A methionine on a surface loop marked this site on a rhodanese-like domain-containing protein from Bacteroidota, the target of an 85-residue minibinder. Nobody measured binding: every structure and outcome here came from computational prediction.

Target sequence: MKRTIASLLFLAGTFVACSQTPLWTKDQLMPTKDLAEKIKTNAKDKPIILNVGPMELIKTAVEVGRATSVTGIEKIKSTVAMENKNKVVVVYCGCCSYASCPNIKPAYDALISTGFKNAKVLELPDGIKPDWVAKGYPMEE

Starting binder: DEFAMKLFDIIDKSLRKKAKKIEKKKLTKEEKMEELEDFQESQFEELKEIIEKKLGDDKERAEKILKDIKEYYAWWREGFDKLLD

The predicted pose of the binder on its target:
Amino acid sequence: MKRTIASLLFLAGTFVACSQTPLWTKDQLMPTKDLAEKIKTNAKDKPIILNVGPMELIKTAVEVGRATSVTGIEKIKSTVAMENKNKVVVVYCGCCSYASCPNIKPAYDALISTGFKNAKVLELPDGIKPDWVAKGYPMEE
Amino acid sequence: DEFAMKLFDIIDKSLRKKAKKIEKKKLTKEEKMEELEDFQESQFEELKEIIEKKLGDDKERAEKILKDIKEYYAWWREGFDKLLD
């Protein structure tokens, strides 16, 4: 009886240990309020904003498509090709949370590998509608 | 591929414009999804004709672009479905 419980705990412990590392650190995340303020004030240091999801387009954002595709990666690289490598580039998904969108990490990694050390992921834990649109933050018309 | 990137820019703009119109309609989610798919099917037939005429000698490239468009359409529907929830 007691050995059956120990076996289940061993499997659960192994599974939990494999899933404990957070995908994104605070330095890799861009707070939505900070980005919205830079857009509203037309700040000189306003980031380049890349959408890797369908649908909702943040004001001044560029739709780059699926970063899991060759065409999407080509679009990301061409969009930032003439930019200073110190420029902040923010990626987000126009349909989904940053944790569940499969296109966020490939887009981020492409920017890092291209030399954009200040690449960030927009912090949309519940997705673009609750975390951006419902807050009244700027949208591309 | 410059041609492909310009083509996807056109596709994206038209899909976003159409999807915004559909989203505002007093329709069920299923009806909205069907309208988007119908638009994509109609657009695909037009694009297929254009792509095959322009790239006719390069059949492998044309087939690859057409496959990428279908995958792009499916990805767009997946995102629209999640957005309507």

That methionine, target Met55, lay against binder Ala19 from helix 1 and Trp76, Phe80 and Leu83 from helix 3. Nearby, binder Trp75 covered loop residues including target Pro54 and Arg66. Below, residues belong to the binder unless assigned to the target.

Following the changes Asp1 to Ser and Lys82 to Arg, the complex showed essentially unchanged predicted binding. Residue 1 kept its backbone hydrogen bond to target Glu74, and Arg82 rested against target Cys96, which lysine had only grazed. The starting design stayed.

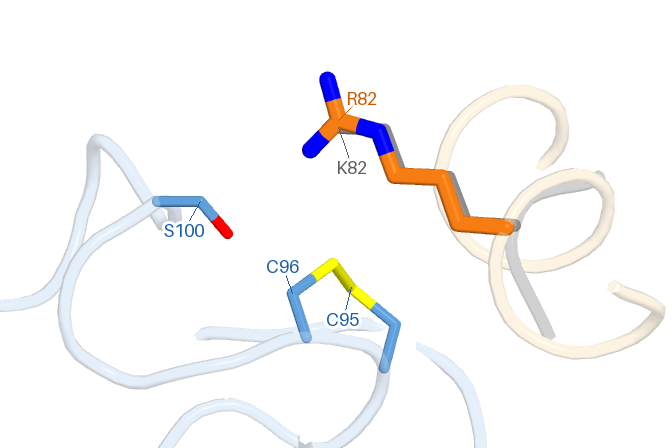
Lys82 to Arg, with the old side chain gray, the new one orange, and target Cys95, Cys96 and Ser100 blue. In every panel, a dashed line is a polar contact in that particular model; the text follows the consensus of the predictions, so the two can differ.

What Met5 to Ser, Trp76 to Ile, Phe80 to Leu and Leu83 to Met produced was weaker predicted binding. The binder could not be placed reliably. Three of these positions had surrounded target Met55, so disturbed hydrophobic packing was a plausible cause.

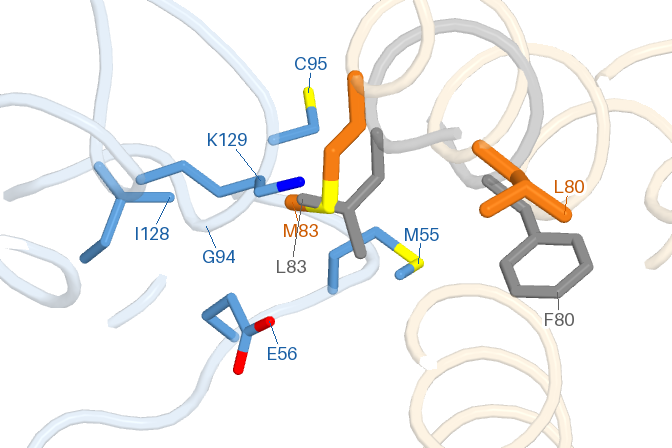
Leu83 to Met and Phe80 to Leu, near target Met55, Glu56 and Lys129.

With Met5 to Phe, Phe8 to Met, Glu71 to Gln and Phe80 to Ile in place, the target was predicted to be engaged far worse than by the starting design. Neutral glutamine could not replace the salt bridge from Glu71 to target Arg66, but with four changes and no trustworthy pose, the cause remained open.

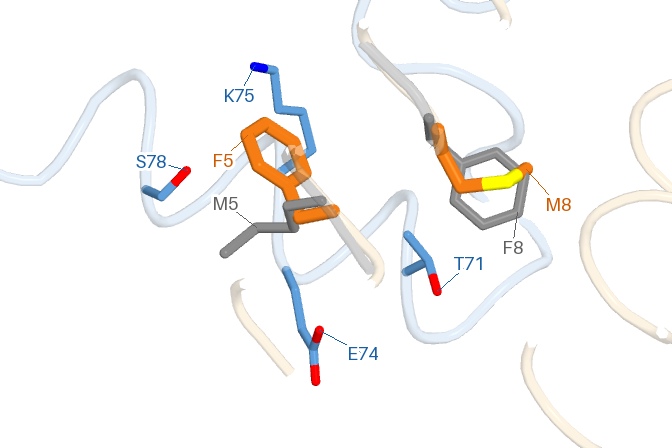
Met5 to Phe and Phe8 to Met, overlaid on the earlier pose beside target Thr71, Glu74 and Lys75.

Put simply, Arg16 to His with Leu83 to Val made the modelled binder stick far less tightly. Arg16 had hydrogen-bonded to the target's Met55 backbone, touched its Leu57 and paired with its Glu63. Both replacements were shorter and may have lacked reach, though their placement was uncertain.

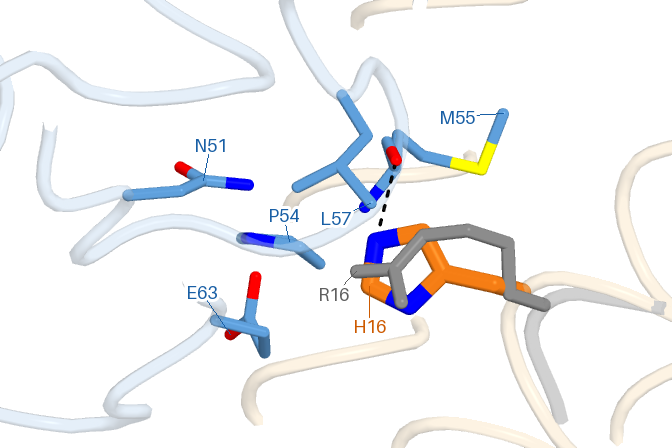
Arg16 to His, near target Met55, Leu57 and Glu63.

Following Trp75 to Met and Leu83 to Ala, predicted binding was severely impaired. Both changes shrank helix 3 side chains, one lying over target Pro54 and the other against target Met55 and Lys129. No dependable arrangement emerged to show what survived.

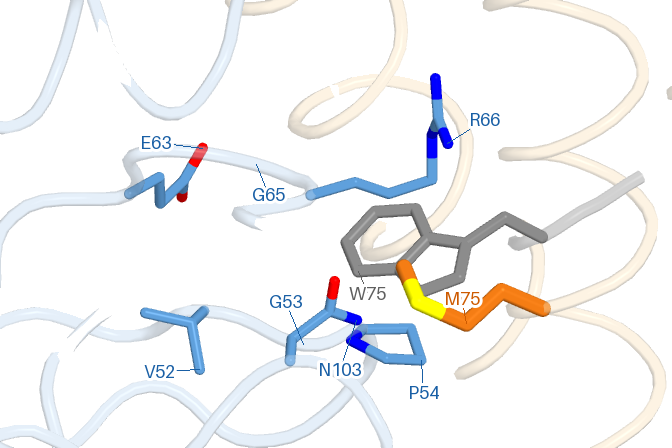
Trp75 to Met, near target Val52, Pro54 and Arg66.

Changing Tyr72 to Glu produced tighter predicted binding, and this became the best design so far. The helix 3 tyrosine had merely brushed target Arg66, whereas glutamate formed a salt bridge with it. Asp68 also gained a backbone hydrogen bond to that arginine, whose positive charge apparently suited another acidic neighbor.

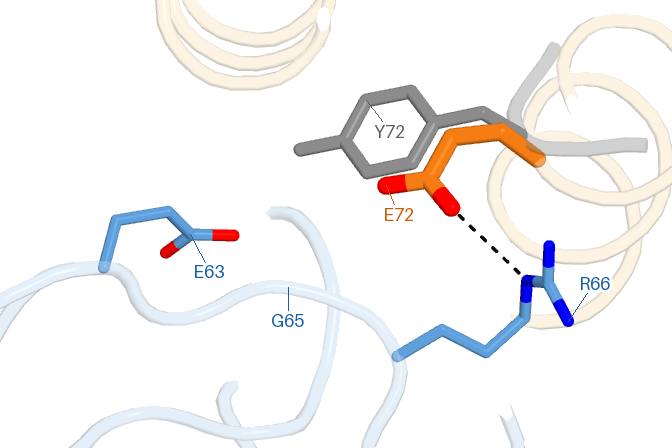
Tyr72 to Glu, beside target Glu63, Gly65 and Arg66.

With Phe8 to Tyr and Leu83 to Phe in place, the modelled target was engaged about as well as by the best design so far. Either ring at position 8 lay against target Thr71. Phe83 added contact with target Ile128 and a backbone hydrogen bond to target Lys129, but Asp1 and Asp68 lost their backbone bonds. Neither change was kept.

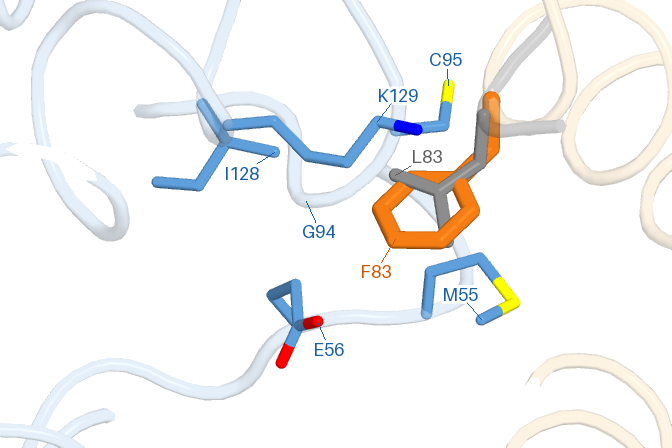
Leu83 to Phe, among target Met55, Ile128 and Lys129.

Asp68 to Tyr made the binder stick far less tightly in the prediction. Aspartate on helix 3 had held target Arg66 through a salt bridge and a backbone hydrogen bond, while tyrosine scarcely reached it. This again suggested that charge mattered more than bulk beside the arginine.

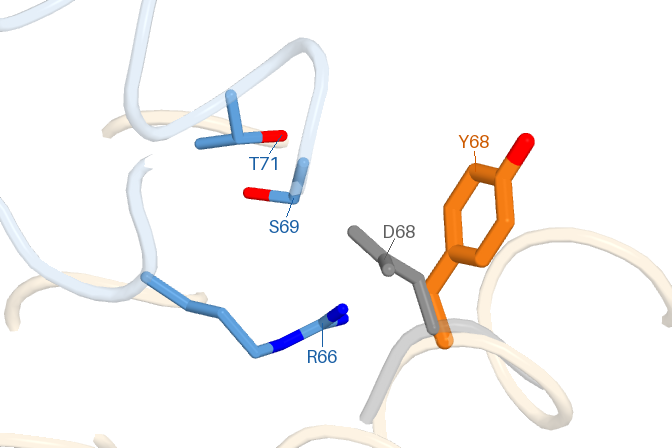
Asp68 to Tyr, near target Arg66, Ser69 and Thr71.

Following Trp75 to Met alone, the complex showed impaired predicted binding. Methionine still touched target Gly53, Pro54 and Arg66 but lost target Val52 and Gly65. In this design, the broad indole ring probably covered those loops better than a thin, flexible chain.

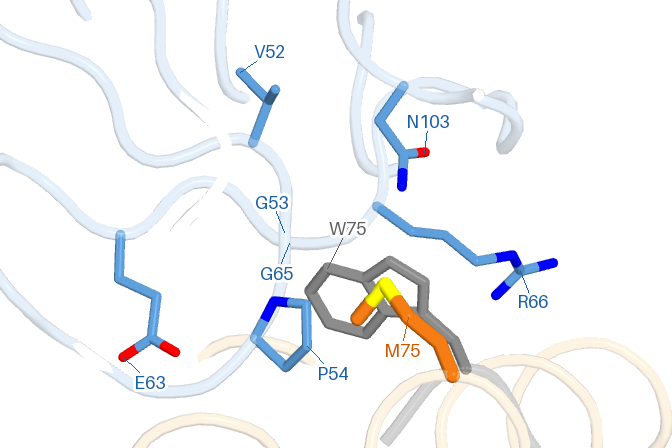
Trp75 to Met, with target Val52, Gly53, Pro54, Gly65 and Arg66.

What Met5 to Ile produced was practically unaltered predicted binding, so methionine stayed. Isoleucine lost target Thr71 but still leaned on target Glu74 and Lys75, suggesting that either nonpolar side chain served at this end of helix 1.

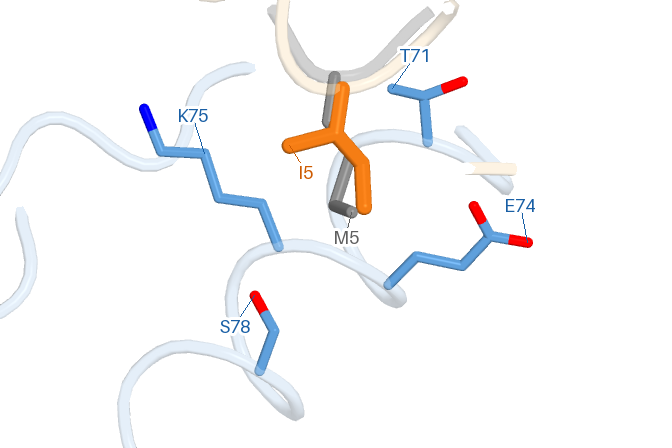
Met5 to Ile, beside target Thr71, Glu74 and Lys75.

With Phe8 to Val and Glu23 to Lys in place, computed engagement was worse than for the best design so far. Val8 still met target Thr71. Lys23 turned a repulsion from target Glu56 into a salt bridge, but gave up the bridge to target Lys129, and Lys20 lost its own to target Glu56. The charge reversal may have cost more than it gained.

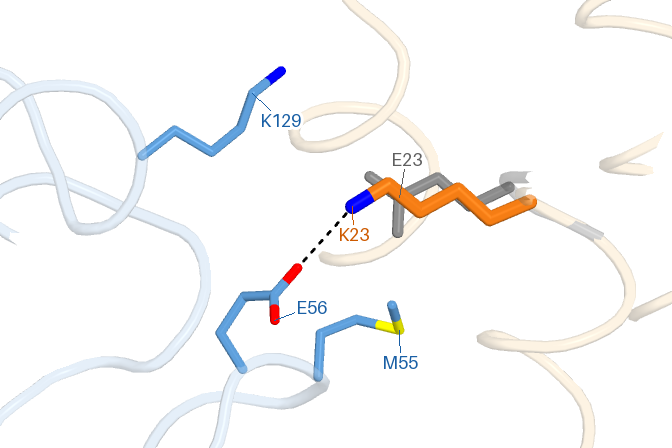
Glu23 to Lys, near target Glu56 and Lys129.

Put simply, Asp1 to Ser with Leu83 to Phe made the modelled binder stick more tightly, and both were carried forward. Ser1 kept the backbone bond to target Glu74, and Phe83 again reached target Ile128 and bonded to target Lys129. Lys82 gained a hydrogen bond to the target's Ser100 backbone, while Glu23 lost both its repulsion and its salt bridge. Each change had earlier appeared in a pair that made little difference, so neither earned sole credit.

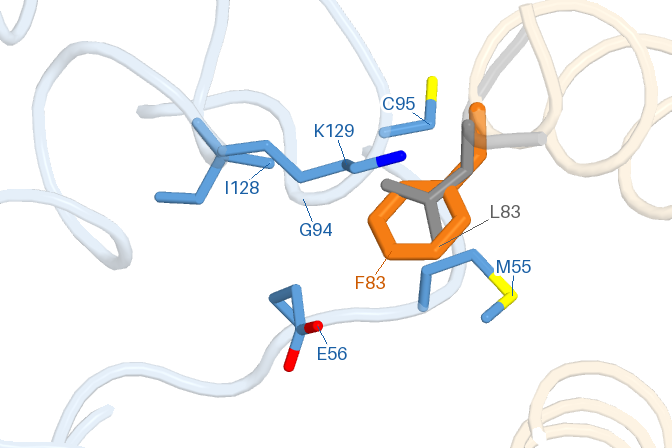
Leu83 to Phe, with target Met55, Cys95, Ile128 and Lys129.

Following Phe8 to Met, Lys64 to Arg, Trp75 to Met and Phe83 to Ala, the complex showed improved predicted binding, and all four were kept. The contacts did not readily explain this: packing shrank at positions 8, 75 and 83, and position 64 had no stable partner before or after. Asp68 did gain a hydrogen bond to target Thr71, and Glu23 regained its bridge to target Lys129, along with the repulsion from target Glu56.

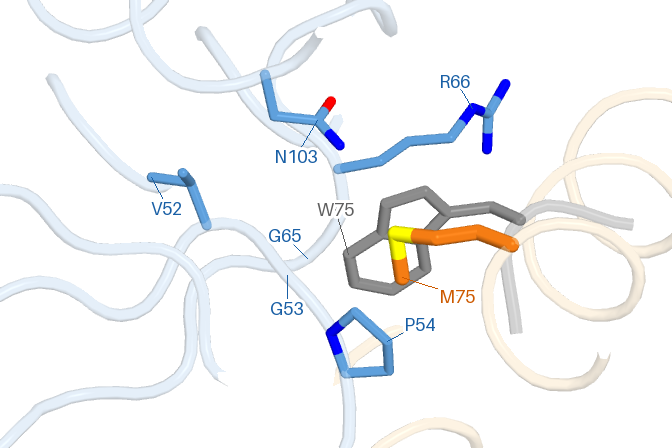
Trp75 to Met, beside target Gly53, Pro54 and Arg66.

What Asp12 to Leu and Phe80 to Leu produced was tighter predicted binding, making this the best design so far. Asp12 on helix 1 had sat against the like charge of target Glu63, whereas leucine packed there and on target Gly65 without repulsion. That relief plausibly helped, though it was not tested alone. Leu80 maintained contact with target Met55, which Lys20 now touched and Ala83 no longer did.

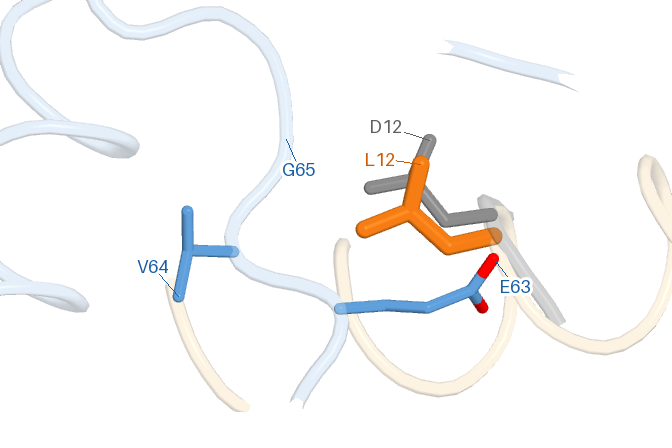
Asp12 to Leu, near target Glu63, Val64 and Gly65.

With Met5 to Gln, Asp9 to Trp, Leu12 to Arg and Asp68 to Tyr in place, the target was predicted to be engaged far worse. The aromatic replacements removed salt bridges to target Lys75 and Arg66, Gln5 only skimmed the surface, and Arg12 touched target Glu63 without forming a salt bridge. Any of these could have contributed.

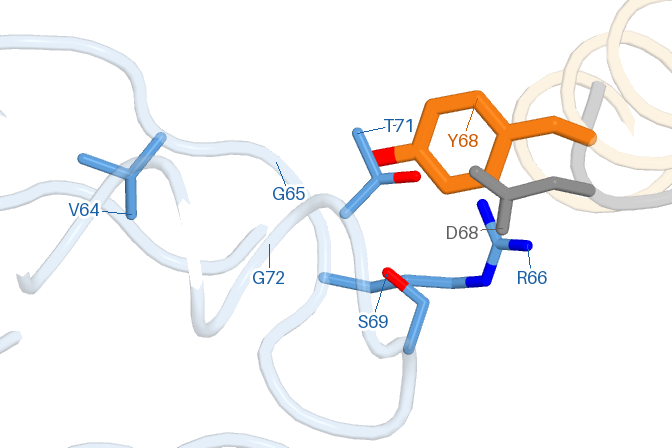
Asp68 to Tyr, with target Gly65, Arg66, Ser69 and Thr71.

Arg16 to Tyr with Glu23 to Phe made the modelled binder stick far less tightly. Tyr16 preserved the packing against target Leu57, by then the arginine's only steady contact, but Phe23 found no lasting partner in place of target Lys129. Removing charges from helix 1 probably suited this polar patch poorly.

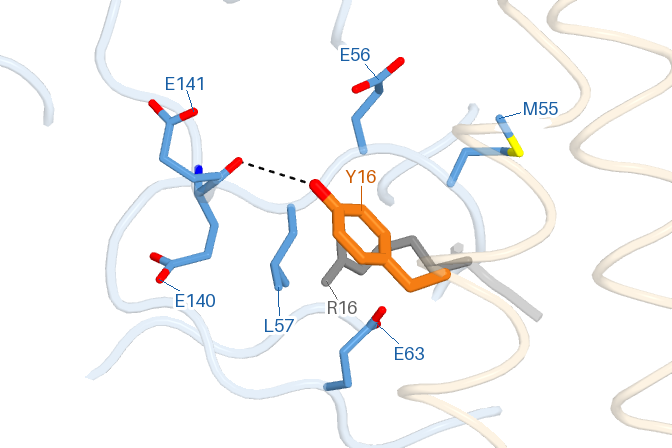
Arg16 to Tyr, near target Met55, Leu57 and Glu63.

Following Asp9 to Tyr, Arg16 to Lys, Asp68 to Tyr and Gly79 to Leu, predicted binding was greatly impaired. Acidic partners for target Lys75 and Arg66 were gone, and leucine may have crowded target Pro54 and Met55, which glycine had lightly touched. The pose was too uncertain to confirm either explanation.

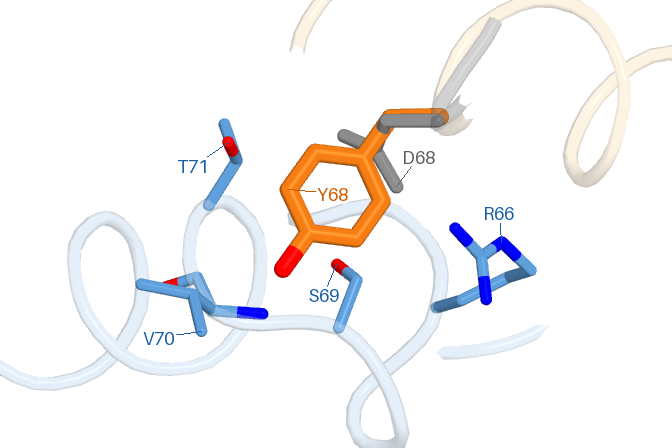
Asp68 to Tyr, overlaid on the earlier pose near target Arg66, Ser69 and Thr71.

The best design overall was the one that introduced Leu12 and Leu80. It also carried Ser1, Met8, Arg64, Glu72, Met75 and Ala83, and was predicted to bind far better than the start, with a confidently modelled interface.

Final binder: SEFAMKLMDIILKSLRKKAKKIEKKKLTKEEKMEELEDFQESQFEELKEIIEKKLGDDKERAERILKDIKEEYAMWREGLDKALD

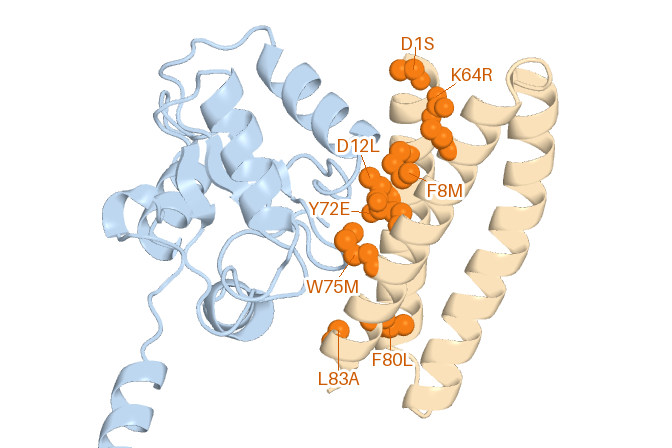
The final complex, with the target pale blue, the binder pale orange and side chains that differ from the start as orange spheres.

The predictions favored acidic residues at binder positions 68, 71 and 72 around target Arg66, with single changes supporting Asp68 and Glu72. They also favored a nonpolar cover for target Pro54 and Met55, supplied by Ala19, Met75, Trp76 and Leu80. The preferred size at positions 75 and 83 depended on context, since tryptophan beat methionine at 75 when that was the only difference. Along helix 1, the favored design had nonpolar side chains at 5 and 12, arginine at 16, and Asp9, Lys20 and Glu23 paired with target Lys75, Glu56 and Lys129, respectively. The predictions argued against tyrosine at 68 or 72 and, less directly, against replacing Asp9, Arg16 or Glu23, or altering several residues around target Met55 at once.